# Substitutions in a nanobody against a Panacibacter oxidoreductase-like protein

The target is the Gfo/Idh/MocA-like oxidoreductase N-terminal domain-containing protein from Panacibacter.

Target sequence: MDKYKNVGLIECRDHGPVLQMSETSKLNGYNIKKVYLNNNISEKEVKDQYPQAEIVNDTRSIINDALIDLVIVSSPHDADMDIVGEVLEAGKYVRVI

Starting nanobody, numbered sequentially along its chain: EVQLVESGGGLVQAGGSLRLSCAASGSDIRDSDLRWYRQAPGKQRELVASIFPNGNIVYVDSVKGRFTISRDNAENTLYLQMNSLKPEDTAVYYCWDRNPSLGGKPYWGQGTQVTVSS

Structure prediction before any mutation:
């Protein structure tokens, strides 16, 4: 089973809503514990979608969290792929959506 | 100067396969951060797959299991094997090279068209 208990979300898109559970039915069963946001997404929107998640303002809070095994990187720009590299170097699984 | 030349694009029916090649010069791809991107008409360019310098590989979720990124260091060439192609894979595909030993400036190929008909 691909069920990862503790998942971090790094939302890279500049505009539009945070990654929706309905857009990625493969996320069913994940426990999104931390969310990092790009600037234009309201914390209320994130709490509406991921009510149990801690909103963080630094990707290192996700990458360096020993309890997070999987990081979802949503809509990365070219430069954001360095973050994907860092997640992999930290020994975590990554999904790029 | 770094030059990247893509080839292998074309017209293929859904379910078919293509292999894209990206021949690099001026950059030793062994040391490089290497990527494939694609851009469909009217859409933003998006990542397809990446090989990191340490050999780690990542795919965007939509191509995982169907596409395979690889490199041949002796031929200084990056590849993308595309299987089980779908009409939504239709795009111009670009290779991308960033070599830290050359100052870390990214370089793009000119692109190769892939068209998947239903």
């Amino acid at each position: 089973m691909d069920k990862y208990k503790n998942v971090g979300l790094i939302e890279c898109r500049d505009h539009g809503p945070v990654l929706q559970m309905s857009e990625t039915s493969k996320l069913n069963g994940y426990n999104i514990k931390k969310v990092y946001l790009n600037n234009n997404i309201s914390e209320k929107e994130v709490k509406d979608q991921y009510p149990q998640a801690e909103i963080v303002n630094d990707t290192r809070s996700i990458i360096n969290d020993a309890l997070i095994d999987l990081v979802i990187v949503s809509s990365p720009h070219d430069a954001d792929m360095d973050i994907v590299g860092e997640v992999l170097e930290a020994g975590k699984y990554v999904r790029v959506i | 100067e770094v030059q990247l030349v893509e080839s292998g694009g074309g017209l293929v029916q859904a379910g078919g396969s293509l292999r894209l090649s990206c021949a690099a010069s001026g950059s030793d791809i062994r040391d490089s951060d290497l990527r494939w991107y694609r851009q469909a008409p009217g859409k933003q360019r998006e990542l397809v797959a990446s090989i990191f310098p340490n050999g780690n590989i990542v795919y965007v979720d939509s191509v995982k299991g169907r596409f395979t990124i690889s490199r041949d260091n002796a031929e200084n060439t990056l590849y993308l094997q595309m299987n089980s192609l779908k009409p939504e894979d239709t795009a111009v595909y670009y290779c991308w090279d960033r070599n830290p030993s050359l100052g870390g400036k990214p370089y793009w190929g000119q692109g190769t068209q892939v068209t998947v008909s239903s």

All structures and changes in binding here are computed predictions, and none has been confirmed by measurement.

## Glutamate in place of Arg30

True or false: with glutamate in place of Arg30, the nanobody binds less tightly than the starting design. True, it is predicted to bind less tightly. This CDR1 arginine has no steady contact with the target, and the variant cannot be placed with confidence, so contacts do not explain the loss.

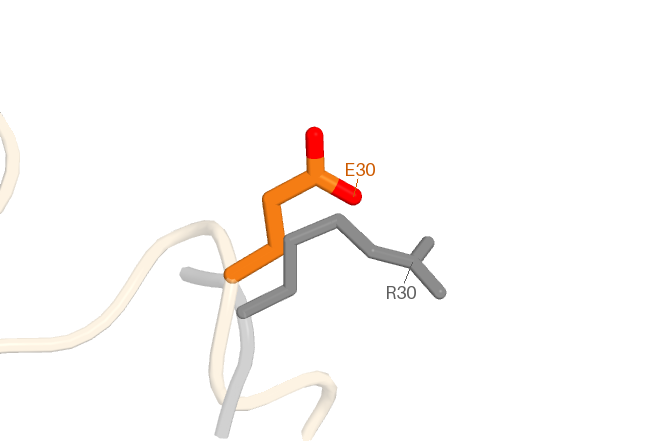
Glutamate in place of Arg30, with the old side chain gray and the new one orange; target residues, blue in other close-ups, are too distant to appear. Throughout, dashed lines are the polar contacts of just the one model drawn; only those that persist from model to model count as bonds in the text.

## Tyrosine in place of Arg35

Would tyrosine in place of Arg35 be expected to raise or lower binding? Lower it, most likely, and by a lot. Arg35 in CDR1 hydrogen-bonds to the backbone of the target's Asp78 and rests against its Met81. The variant has no reliable modelled position, but a rigid, neutral ring probably suits this acidic patch less than a flexible cation does.

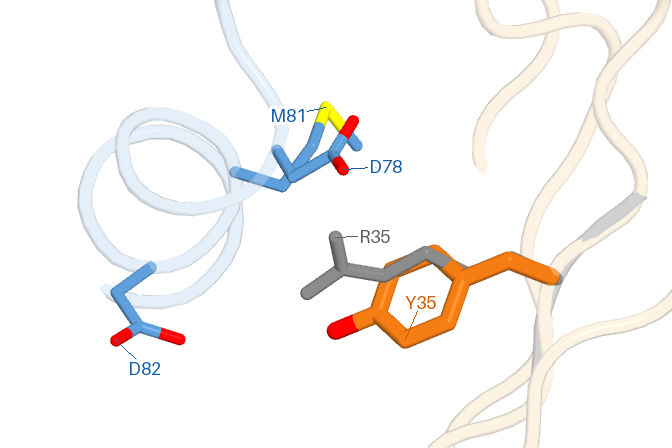
Tyrosine in place of Arg35, overlaid on the earlier pose beside target Asp78, Met81 and Asp82.

## Proline in place of Tyr59, lysine in place of Arg98

Is the effect of proline in place of Tyr59, with lysine in place of Arg98, positive, negative or null? Strongly negative for predicted affinity. Tyr59 in CDR2 grazes target Val96, while Arg98 in CDR3 forms a salt bridge with target Asp82. Proline may distort the backbone, and lysine keeps the charge but shortens the reach. Neither can be blamed alone.

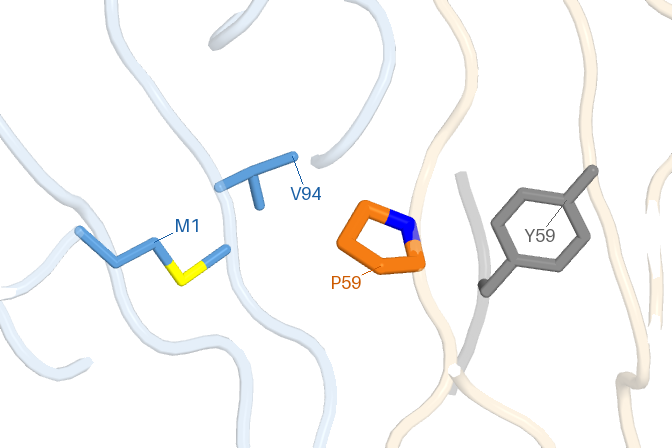
Proline in place of Tyr59, with target Met1 and Val94.

## Isoleucine in place of Val58

True or false: isoleucine in place of Val58 weakens binding. True, and the predicted loss is large. Val58 in CDR2 sits against target Val84. Isoleucine adds only one carbon, yet no convincing complex emerges, which suggests that this hydrophobic contact has little spare room.

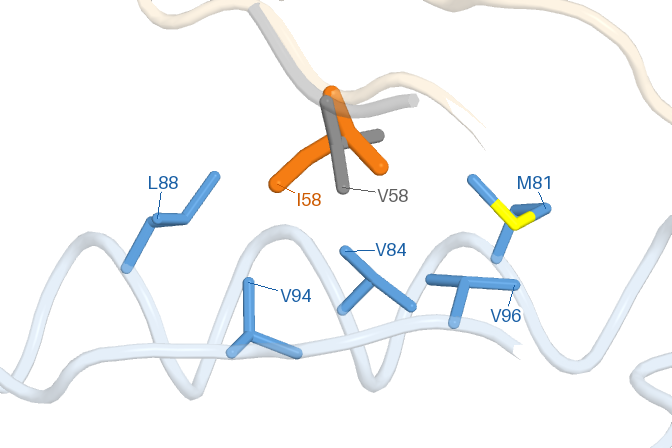
Isoleucine in place of Val58, with target Met81, Val84, Leu88, Val94 and Val96.

## Tyrosine in place of Arg98

Should tyrosine in place of Arg98 raise or lower binding? It is expected to lower it sharply. The variant's placement is uncertain, but a neutral tyrosine cannot reproduce the salt bridge to target Asp82, a likely reason for the drop.

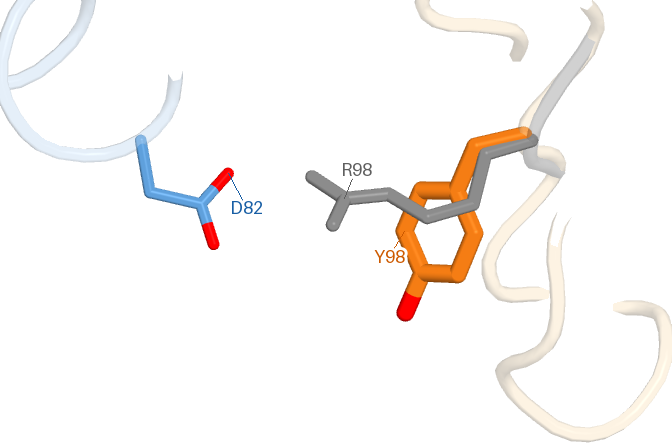
Tyrosine in place of Arg98, overlaid on the earlier pose beside target Asp82.

## Tryptophan in place of Asn56

Is tryptophan in place of Asn56 positive, negative or null for affinity? Negative, by a wide computed margin. Asn56 in CDR2 lies against target Leu88. A large hydrophobic ring might seem a natural partner for leucine, but the variant finds no dependable fit, perhaps because its shape is unsuitable.

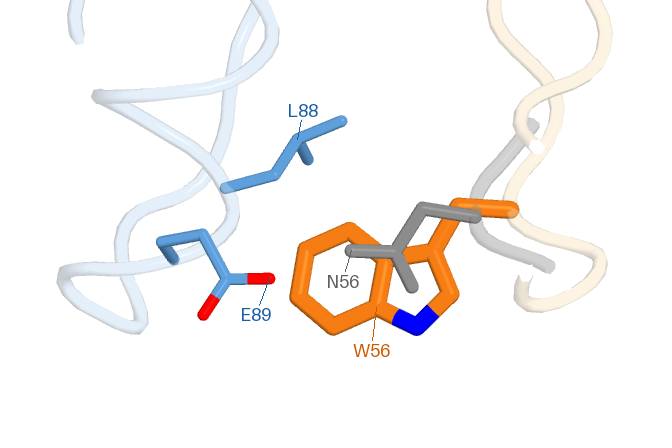
Tryptophan in place of Asn56, with target Leu88 and Glu89.

## Threonine in place of Asn56

True or false: threonine in place of Asn56 loosens binding. True, predicted binding is far weaker. Threonine is small, so bulk alone cannot explain both losses here. The contact with target Leu88 may depend on asparagine's particular shape, or on the loop conformation it supports.

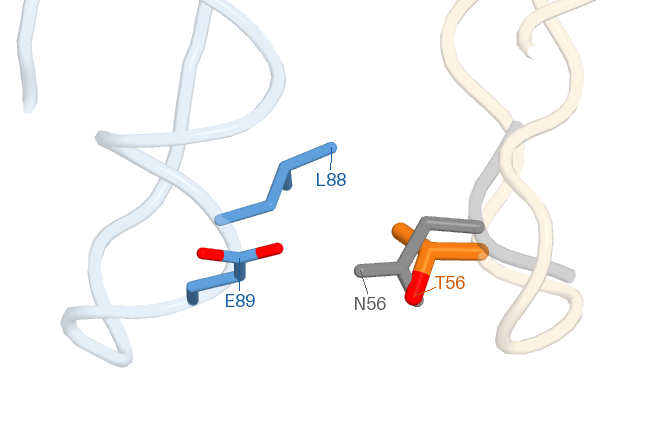
Threonine in place of Asn56, with target Leu88 and Glu89.

## Isoleucine in place of Asp33 and Asn54

Would isoleucine in place of both Asp33 and Asn54 raise or lower binding? Lower it greatly, according to the prediction. Asp33 in CDR1 has no steady target partner, whereas Asn54 in CDR2 hydrogen-bonds to target Glu89. Isoleucine's side chain cannot make that bond, a plausible cause, although the two substitutions are not separated.

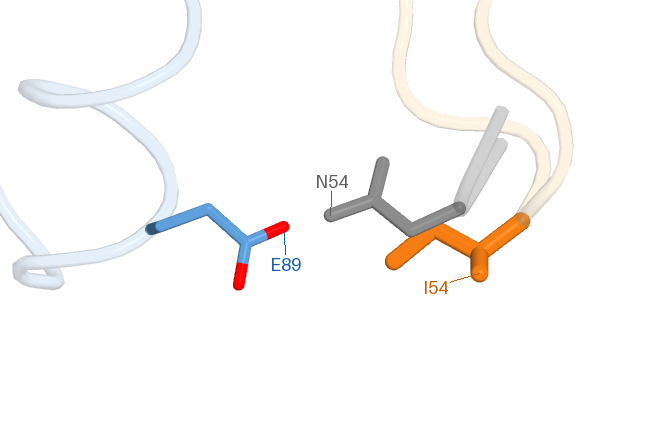
Isoleucine in place of Asn54, overlaid on the earlier pose beside target Glu89.

## Aspartate in place of Tyr59

Is the effect of aspartate in place of Tyr59 positive, negative or null? Heavily negative for modelled affinity. Tyrosine's faint contact with target Val96 hardly explains so large a loss. The ring may instead support the nanobody's own structure in a way that a short, charged side chain cannot.

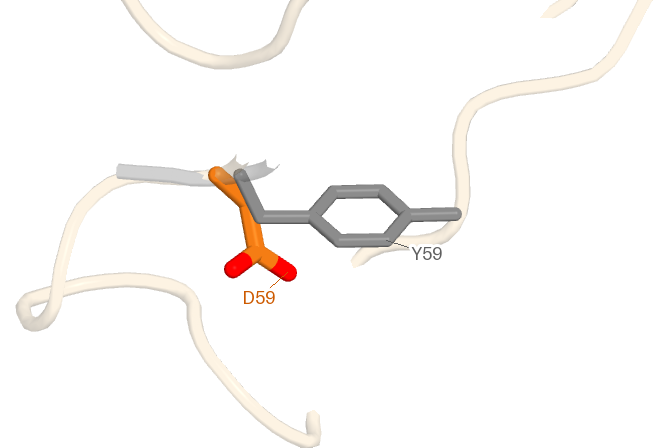
Aspartate in place of Tyr59, with no target residue near enough to draw.

## Tyrosine in place of Phe52, leucine in place of Val58

True or false: tyrosine in place of Phe52, together with leucine in place of Val58, weakens binding. True, the predicted drop is steep, and the starting design remains the best so far. Phe52 in CDR2 covers Val84, Gly85 and Leu88 on a target helix, and the nanobody's Val58 also meets that Val84. Both replacements are larger, so either could crowd the helix.

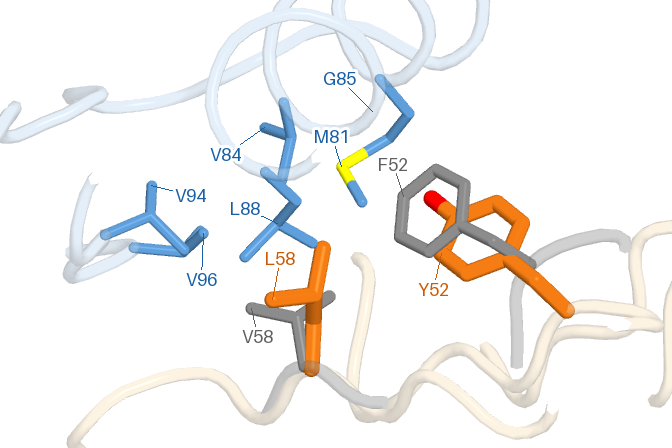
Tyrosine in place of Phe52 and leucine in place of Val58, overlaid on the earlier pose near target Met81, Val84, Gly85 and Leu88.

## Tyrosine in place of Phe52

Would tyrosine in place of Phe52 alone be expected to raise or lower binding? Raise it, most likely, and this variant becomes the best design so far. The ring still lies against target Gly85 and Leu88, and the residue now hydrogen-bonds to the target backbone at Met81 and Gly85. Glycine leaves the helix backbone exposed, which probably suits the added hydroxyl. The result also points to Leu58 as the trouble in the preceding pair.

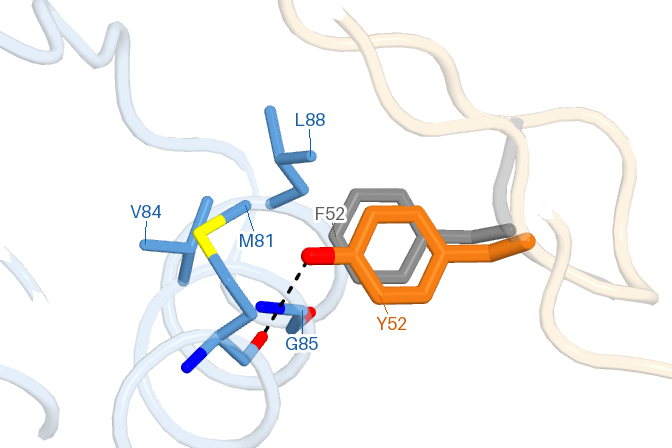
Tyrosine in place of Phe52, with target Met81, Val84, Gly85 and Leu88.

## Leucine in place of Tyr52

Is leucine in place of the new Tyr52 positive, negative or null? Very negative for predicted affinity, so tyrosine stays. Leucine has neither a hydroxyl for the target backbone at Met81 and Gly85 nor a flat ring to lay over the helix. Being hydrophobic is apparently not enough.

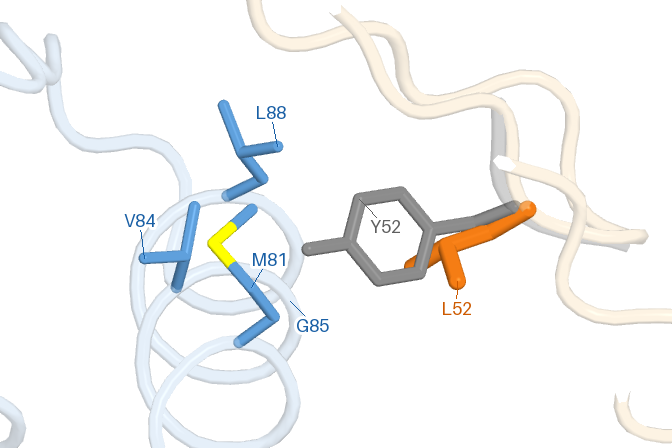
Leucine in place of Tyr52, overlaid on the earlier pose beside target Met81, Val84, Gly85 and Leu88.

## Leucine in place of Ile29

True or false: with leucine in place of Ile29, the nanobody binds less tightly than the best design so far. False; predicted binding is roughly equal. Neither side chain makes a steady target contact from this CDR1 position, and Ile29 is retained.

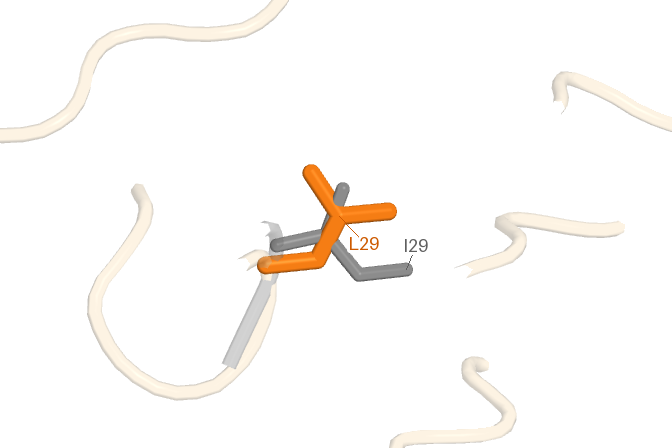
Leucine in place of Ile29, with no target residue close enough to show.

## Glutamine in place of Arg35

Should glutamine in place of Arg35 raise or lower binding? It is predicted to lower it severely. Glutamine can donate hydrogen bonds, but it is shorter than arginine and uncharged. As with tyrosine here, the loss suggests that engaging target Asp78 and Met81 calls for arginine's reach, its charge or both.

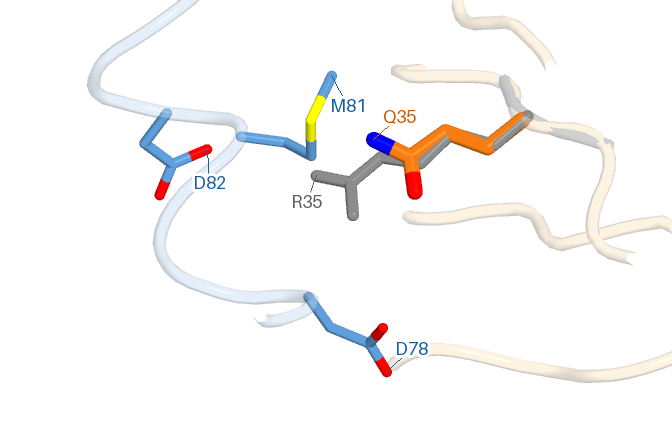
Glutamine in place of Arg35, overlaid on the earlier pose beside target Asp78, Met81 and Asp82.

## Leucine in place of Arg35, threonine in place of Arg98

Is the effect of leucine in place of Arg35, plus threonine in place of Arg98, positive, negative or null? Negative, with a large fall in computed affinity. Both positive charges facing target Asp78 and Asp82 disappear, and no trustworthy complex is found. The acidic patch probably needs these partners, though each substitution's share is unknown.

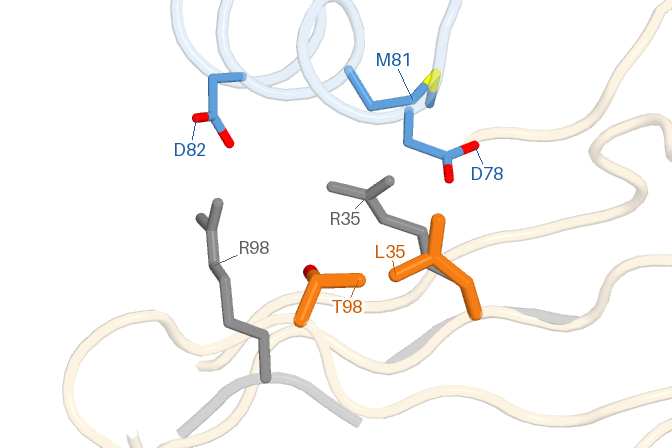
Leucine in place of Arg35 and threonine in place of Arg98, overlaid on the earlier pose beside target Asp78, Met81 and Asp82.

## Tryptophan in place of Tyr59

True or false: tryptophan in place of Tyr59 weakens binding. True, it is predicted to be much weaker. The glancing contact with target Val96 again explains little. An aromatic side chain is evidently not sufficient, and the double ring may be too large for its surroundings.

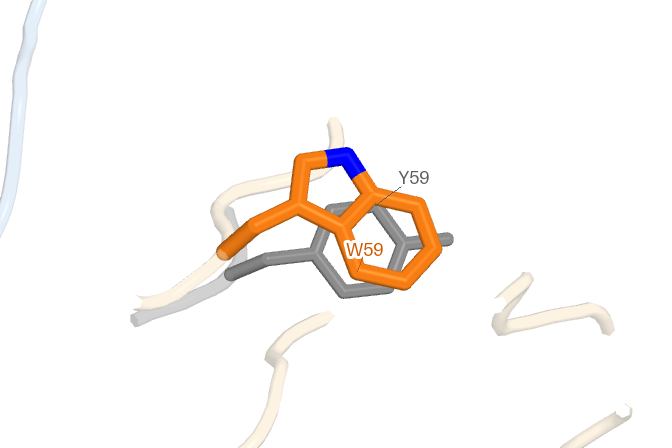
Tryptophan in place of Tyr59, with no target residue within drawing range.

## Arginine in place of Pro53, phenylalanine in place of Tyr59

Would arginine in place of Pro53, with phenylalanine in place of Tyr59, be expected to raise or lower binding? Raise it, most likely, and both join Tyr52 in the best design so far. Position 53 in CDR2 has no steady target contact before or after, and Phe59 only brushes target Val96, as tyrosine does. Contacts leave the gain unexplained, and neither substitution can take the credit alone.

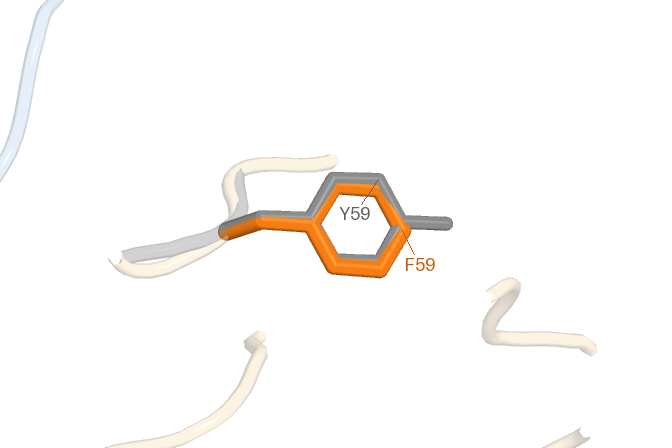
Phenylalanine in place of Tyr59, with no target residue near enough to draw.

## Aspartate in place of Asn54

Is aspartate in place of Asn54 positive, negative or null for affinity? Strongly negative in the prediction, so asparagine stays. Asn54 hydrogen-bonds to target Glu89. Aspartate has nearly the same shape but exchanges a hydrogen-bond donor for a negative charge, which probably repels that glutamate.

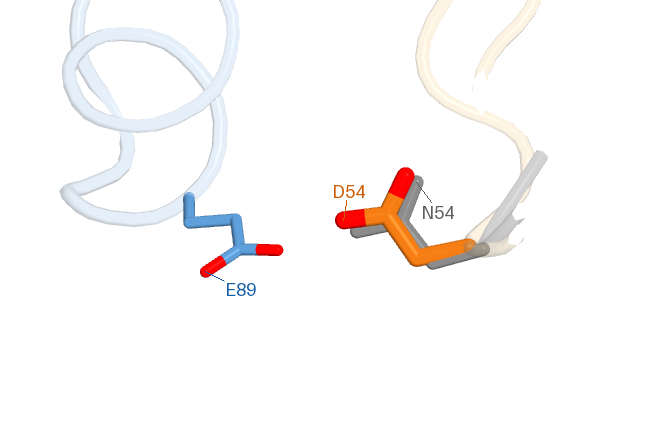
Aspartate in place of Asn54, overlaid on the earlier pose beside target Glu89.

## Alanine in place of Trp96

True or false: alanine in place of Trp96 loosens binding relative to the best design so far. False; the variant is predicted to bind more tightly, and alanine is kept. Neither residue makes a steady target contact from this CDR3 position, but contacts shift elsewhere. The nanobody's Arg35 trades its hydrogen bond to the backbone of target Asp78 for a salt bridge with that residue. In the framework, Trp108 now meets target Asp78 and Leu47 reaches target Val96. Removing the bulky ring may let these residues settle closer.

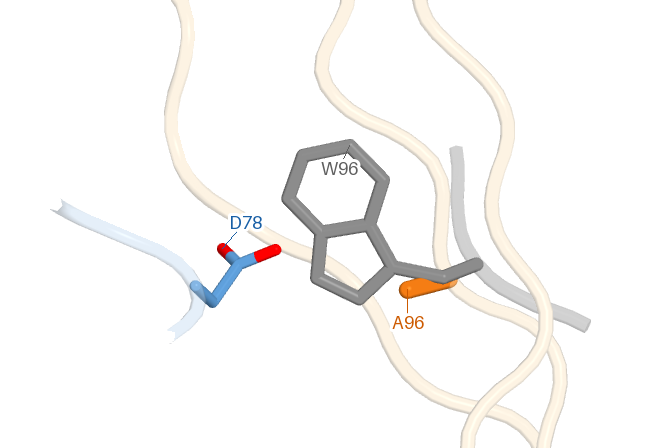
Alanine in place of Trp96, with target Asp78.

## What the target wants from a binder

The best design overall carries Tyr52, Arg53, Phe59 and Ala96, and is predicted to bind far better than the starting nanobody.

Final sequence: EVQLVESGGGLVQAGGSLRLSCAASGSDIRDSDLRWYRQAPGKQRELVASIYRNGNIVFVDSVKGRFTISRDNAENTLYLQMNSLKPEDTAVYYCADRNPSLGGKPYWGQGTQVTVSS

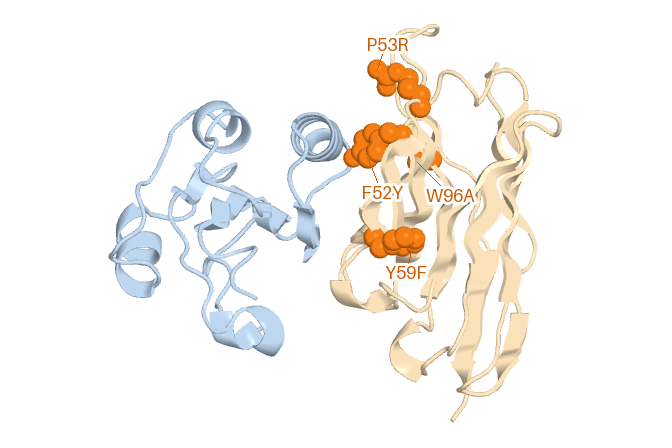
The final complex, with the target pale blue, the nanobody pale orange and the side chains that differ from the start as orange spheres.

The predictions favor arginines at binder positions 35 and 98, facing the target's acidic patch. In the final model both form salt bridges with target Asp78, Arg98 having switched from target Asp82. The binder's Tyr37 and Trp108 also contact Asp78. Binder Asp33 lies near the like-charged target Asp82, but is never changed on its own.

Along the target helix, the predictions favor a binder with tyrosine at 52 to bond with the backbone, valine at 58 against target Val84, asparagine at 56 against target Leu88, and asparagine at 54 to bond with target Glu89. The framework supplies further contacts that no variant tests: Leu47 and Val60 meet target Val96, while Asp61 pairs with target Arg95 and the Val96 backbone. Away from the main contacts, the binder fares better with alanine at 96 and with Arg53 and Phe59 together.

The predictions argue against removing either interface arginine, enlarging the binder's Val58, giving up the ring at 52, putting an acid at 30, 54 or 59, using tryptophan at 56 or 59, or using threonine at 56.